# Design review: a nanobody against a DnaJ-related protein

The target was a DnaJ-related protein N-terminal domain-containing protein from Oceanospirillaceae: MINPLLPEVLRYLRAHADESMTEYDLMQGLQRRHLFDDIDGNGLLALFRKHFLIMNALYDLQEVLWEEEHRVLDISPLHIELHADRTAGGDAGPDWYPELSEYYLDWRWFETTTEADVQDLMAGFWQRLKNTSTH

The starting nanobody had 121 residues: QLQLVESGGGLVQAGGSMRLSCAASGTKAIAVMGWHRQAPGKQRELVARIIGKSTYYDDSVKGRFTISRDNTKNTVYLQMNSLKVEDTAVYYCAALSPFLPFLSGDPFAYWGQGTQVTVSS

The modelled site was largely helical, mixing hydrophobic target residues such as Leu47, Trp96, Leu121 and Phe125 with charged ones such as Glu99, Asp120 and Arg128. Nothing was assayed; all structures and binding effects were computed. Numbering is sequential along each chain and follows no antibody scheme. Every mutation was in the binder, and the starting design served as the first lead.

## 1. Phe99 to Asn, Tyr110 to Phe

These CDR3 mutations pushed predicted binding downward. They removed an aromatic ring and a hydroxyl, respectively, but neither design was placed reliably enough for contacts to explain the decline.

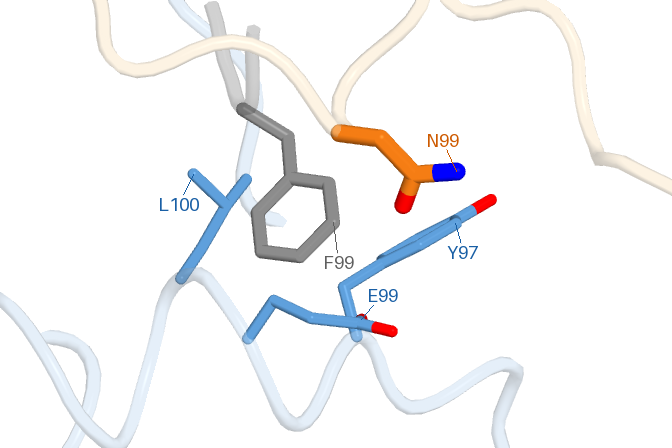
Phe99 (gray) to Asn (orange) near target Tyr97, Glu99 and Leu100 (blue), with the old binder laid onto the new pose. Throughout, dashed lines are the polar contacts of just the one model drawn; the text counts only contacts that most of the models share.

## 2. Thr27 to Tyr, Phe108 to Glu

The modelled interaction lost strength against the current lead. CDR1 gained bulk and CDR3 traded a ring for a negative charge, with the binding geometry still uncertain.

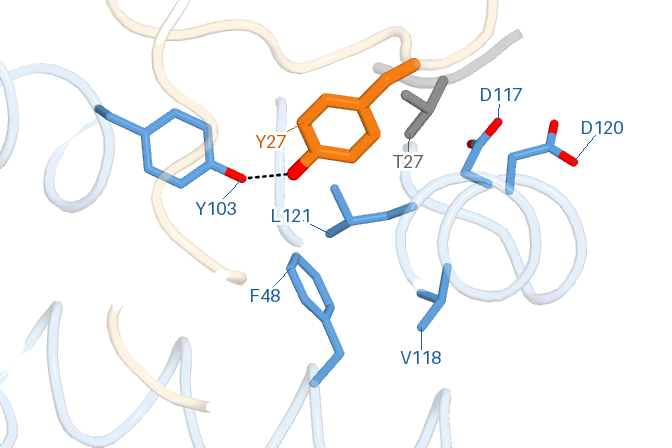
Thr27 to Tyr, with target Phe48, Tyr103, Asp117 and Leu121.

## 3. Arg49 to Trp, Phe99 to Leu

According to the model, this pair likely diminished binding. CDR2 lost a positive charge and CDR3 an aromatic ring, but no dependable contacts showed which mattered.

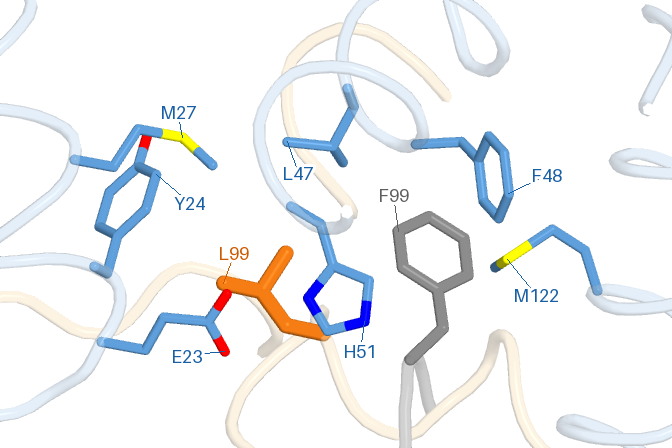
Phe99 to Leu, with target Leu47, Phe48, His51 and Met122.

## 4. Gly26 to Phe, Pro98 to Asn

This variant was predicted to bind less avidly than the current lead. Replacing glycine and proline may have reshaped CDR1 and CDR3, although the pose was too uncertain to tell.

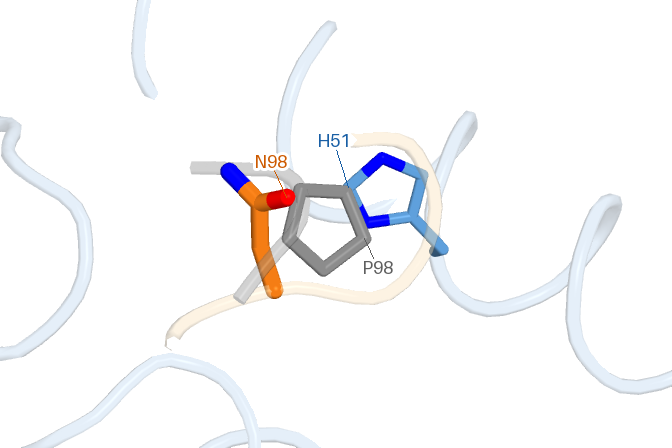
Pro98 to Asn near target His51, with the old binder laid onto the new pose.

## 5. Pro98 to Lys, Tyr110 to Met

Together these mutations lowered computed binding. CDR3 gave up a backbone constraint and an aromatic side chain, again without trustworthy contacts to explain the result.

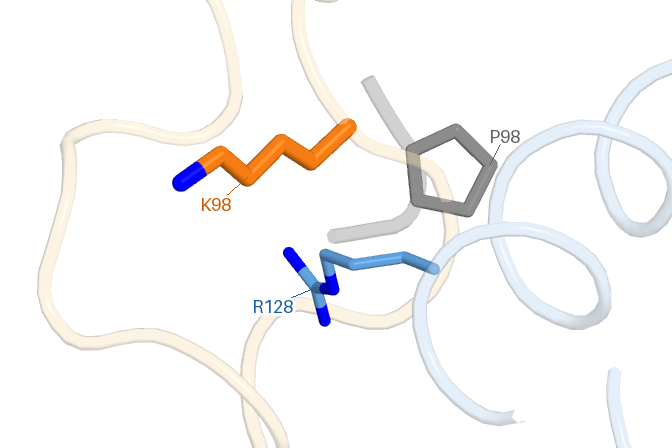
Pro98 to Lys near target Arg128, with the old binder laid onto the new pose.

## 6. Leu100 to Asp, Phe108 to Thr

The predicted interaction weakened, leaving the starting design as the current lead. Two hydrophobic CDR3 side chains became polar, which would make them costlier to bury, but their placement was unresolved.

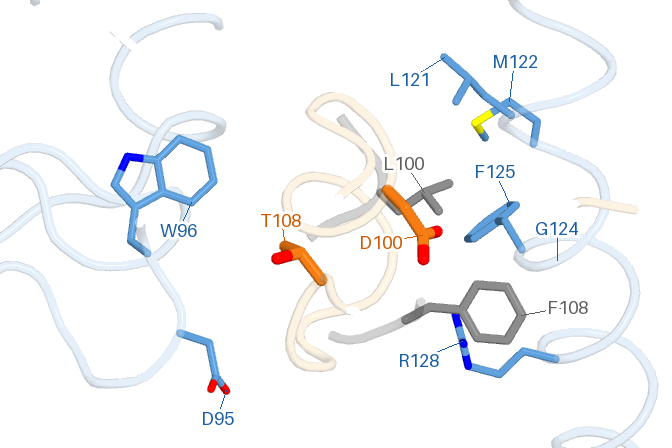
Leu100 to Asp and Phe108 to Thr, with target Trp96, Leu121, Phe125 and Arg128.

## 7. Leu96 to Gly, Ser104 to Val

The model indicated that this pair greatly enhanced binding, and the variant became the current lead. A credible pose emerged, in which binder Val104 rested against target Phe125 and binder Gly96 grazed target Leu121. Valine plausibly suited the aromatic surface better than polar serine, while glycine may have relieved crowding or let CDR3 bend. Their contributions could not be separated.

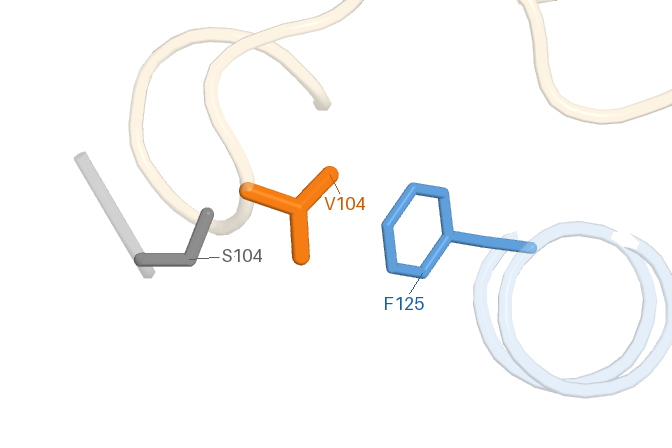
Ser104 to Val, with target Phe125.

## 8. Arg49 to Val, Asp106 to Trp

This variant was expected to bind far less avidly than the current lead. Binder Arg49 had formed a salt bridge with target Glu99, besides packing against and hydrogen-bonding to target Tyr97. Binder Asp106 had paired with target Arg128. Neither neutral replacement could keep a salt bridge, which may explain why the pose became unreliable.

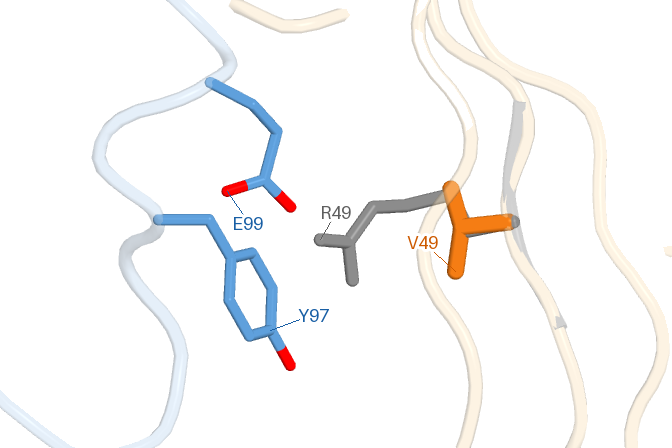
Arg49 to Val near target Tyr97 and Glu99, with the variant laid onto the earlier pose.

## 9. Lys28 to Ile, Tyr110 to Leu

These mutations drove predicted binding sharply downward. Binder Lys28 had only brushed target Trp109 and Asp117, whereas binder Tyr110 had hydrogen-bonded to the backbone of target Asp120 and lain against target Leu121 and Gly124. The variant could not be placed with confidence. Losing tyrosine's ring and hydroxyl seemed the likelier cause, though that was not tested alone.

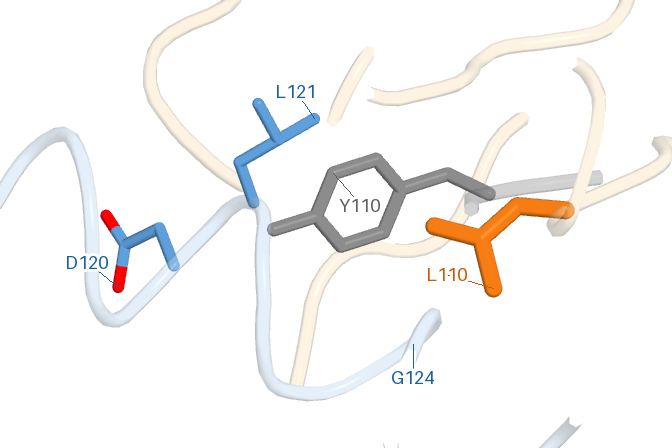
Tyr110 to Leu, with target Asp120, Leu121 and Gly124.

## 10. Phe108 to Arg, Ala109 to Lys

The modelled interaction lost a great deal of strength against the current lead. The backbone of binder Phe108 had hydrogen-bonded to target Arg128, and binder Ala109 had fitted against target Gly124 and Phe125. No reliable pose remained, perhaps because two long, positive side chains crowded that helix and repelled its arginine.

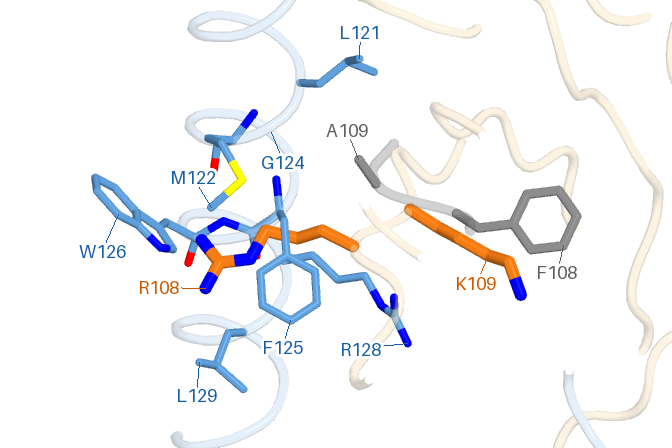
Phe108 to Arg and Ala109 to Lys near target Gly124, Phe125 and Arg128, with the variant laid onto the earlier pose.

## 11. Lys28 to Gln, Leu103 to Phe

By the model's account, this pair likely enhanced binding, and both mutations were carried forward. Binder Gln28, like the lysine, only skimmed target Trp109 and Asp117. Binder Phe103 kept leucine's contact with target Met122 and also reached target Leu47 and His51.

Elsewhere, binder Phe99 gained packing with target Leu121, and binder Phe102 with target Tyr104. Binder Pro98 lost its packing and backbone hydrogen bond to that tyrosine, and binder Ile51 left target Leu100. The gain could have reflected the larger ring, the removed charge or this wider rearrangement.

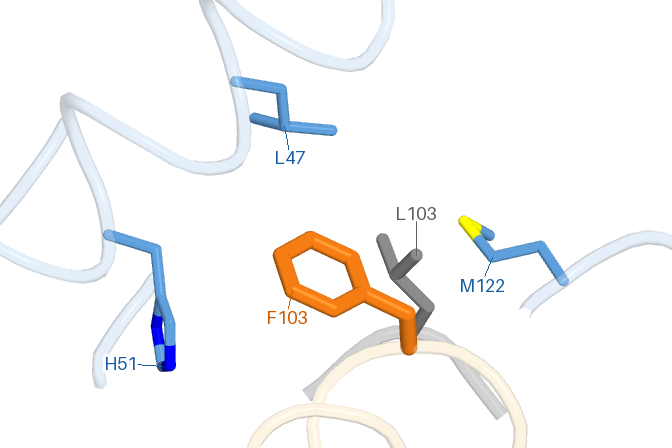
Leu103 to Phe, with target Leu47, His51 and Met122.

## 12. Pro101 to Ala, Phe103 to Leu

This variant was predicted to bind more avidly than the current lead and replaced it. Binder Pro101 had made no consistent contact, and alanine lightly touched target Trp96. The restored Leu103 packed against target Leu44 and Met122, giving up Leu47 and His51.

Binder Gln28 gained a hydrogen bond to target Asp120, binder Pro98 returned to target Tyr104, and binder Phe99 reached target Leu47. Binder Ala29 lost its packing with target Asp117, as did binder Phe99 and Leu100 with target Leu121. Removing proline may have let CDR3 settle differently; phenylalanine at 103 was evidently dispensable in this setting.

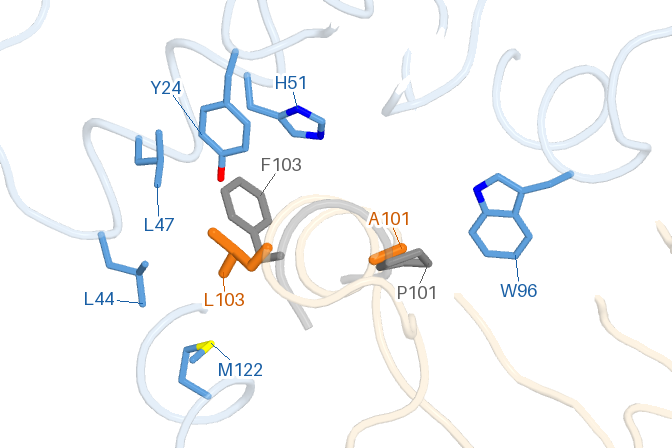
Phe103 to Leu and Pro101 to Ala, with target Leu44, Leu47, His51, Trp96 and Met122.

## 13. Ala29 to Val, Ser97 to Val

The two valines pushed computed binding downward. Binder position 29 kept target Trp109 and added Asp117, while binder position 97 stayed on target Leu121. Binder Gln28 gained packing with target Asp120, but binder Leu103 lost target Leu44. The branched side chains may have displaced the loops from a better fit.

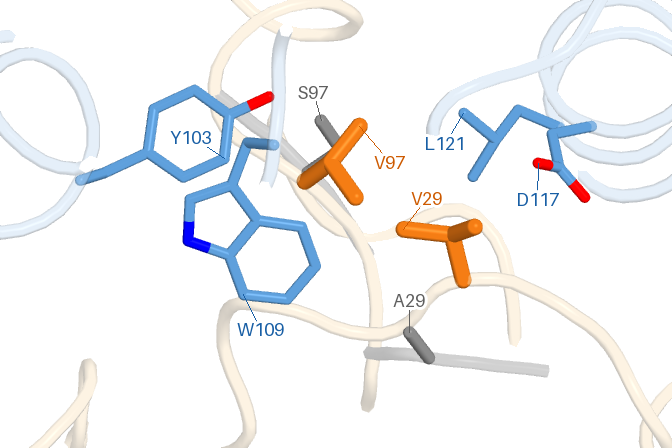
Ala29 to Val and Ser97 to Val, with target Tyr103, Trp109, Asp117 and Leu121.

## 14. Ile30 to Val, Leu100 to Gly

The predicted interaction roughly kept the strength of the current lead, which was retained. Either residue at binder position 30 only grazed target Trp109. Glycine reduced leucine's packing against target Phe125 to a faint touch there and at target Leu121, and binder Gln28 lost its hydrogen bond. New contacts may have compensated: binder Phe99 met target Leu121, binder Ala109 met target Phe125, and the backbone of binder Phe108 hydrogen-bonded to target Arg128.

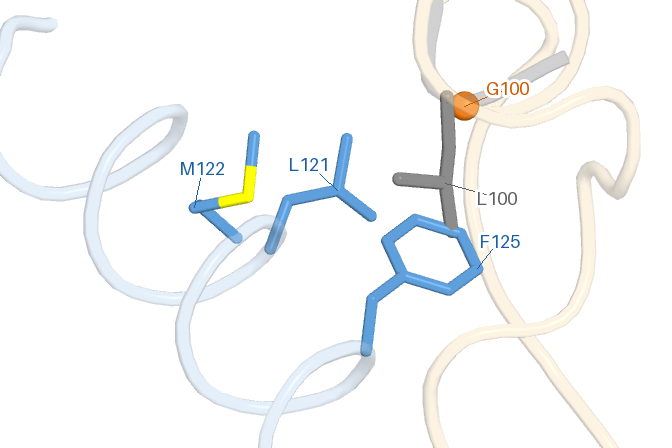
Leu100 to Gly, with target Leu121, Met122 and Phe125.

## 15. Ser97 to Asp, Leu100 to Glu

The model suggested that this pair severely diminished binding. Binder Ser97 had sat against target Leu121, and binder Leu100 against target Phe125. The pose became uncertain, plausibly because burying two carboxylates on a hydrophobic surface was too costly.

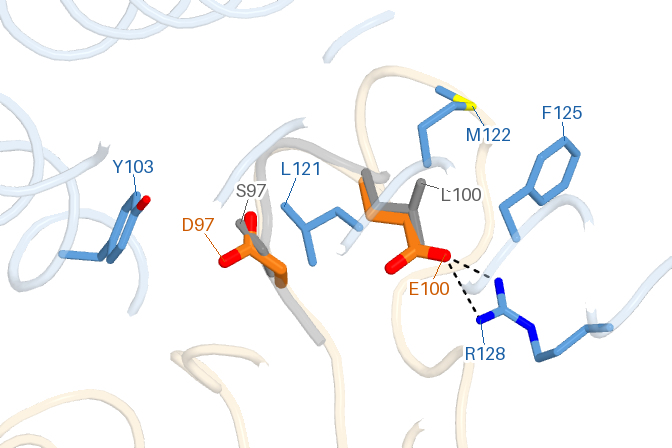
Ser97 to Asp and Leu100 to Glu, with target Leu121, Met122 and Phe125.

## 16. Leu103 to Ile, Ala109 to Leu

This variant was expected to bind much less avidly than the current lead. Binder Ile103 lost target Leu44 and scarcely reached target Met122, although binder Leu109 extended from target Leu121 onto Gly124, Phe125 and Arg128. Binder Leu100 shifted from target Phe125 to Leu121. Binder Phe99 and Phe102 both lost target Leu47, with Phe102 gaining target Pro77. Extra bulk at 109 or altered branching at 103 may have pried CDR3 out of place.

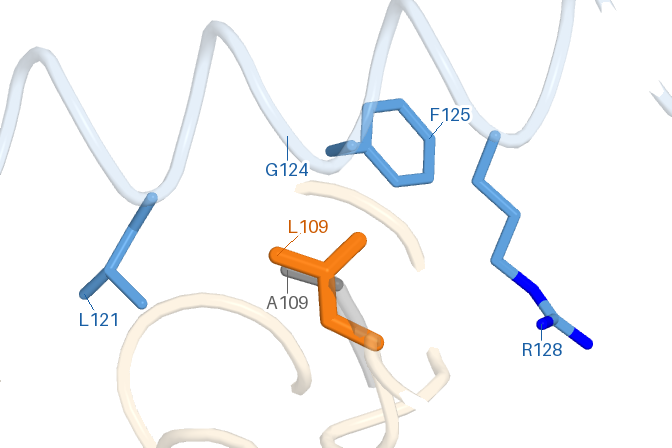
Ala109 to Leu, with target Leu121, Gly124, Phe125 and Arg128.

## The best design and what the target favored

Variant 12 ranked highest, with a confidently modelled interface and far better predicted binding than the start. It carried Lys28 to Gln, Leu96 to Gly, Pro101 to Ala and Ser104 to Val.

Final sequence: QLQLVESGGGLVQAGGSMRLSCAASGTQAIAVMGWHRQAPGKQRELVARIIGKSTYYDDSVKGRFTISRDNTKNTVYLQMNSLKVEDTAVYYCAAGSPFLAFLVGDPFAYWGQGTQVTVSS

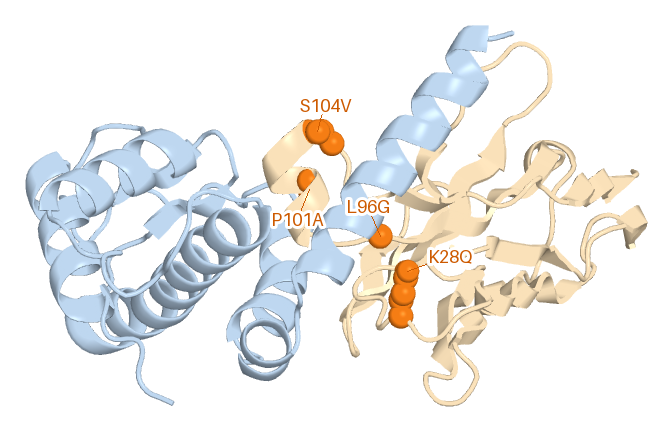
The final complex, with the target pale blue, the binder pale orange and side chains differing from the start as orange spheres.

The predictions favored a hydrophobic CDR3 spread across the target's helices. Binder Phe99, Phe102 and Leu103 together covered target Leu44, Leu47, Phe48, His51 and Met122. Binder Pro98 met target Tyr103 and Tyr104, and binder Val104 met target Phe125. Small residues at binder positions 96 and 101 accompanied gains despite little direct contact, and glycine at 100 was tolerated.

Around that core, the predictions favored matched polar partners: binder Arg49 with target Glu99, binder Lys53 (through its backbone) and Ser54 with target Glu102, and binder Gln28 and Tyr110 with target Asp120.

Because mutations came in pairs, preferences at single positions remained inferences. With that limit, the predictions argued against new charges at binder positions 97, 98, 100, 108 and 109, against added bulk at 29, 97 and 109, and against replacing binder Arg49, Pro98, Phe99, Asp106 or Tyr110.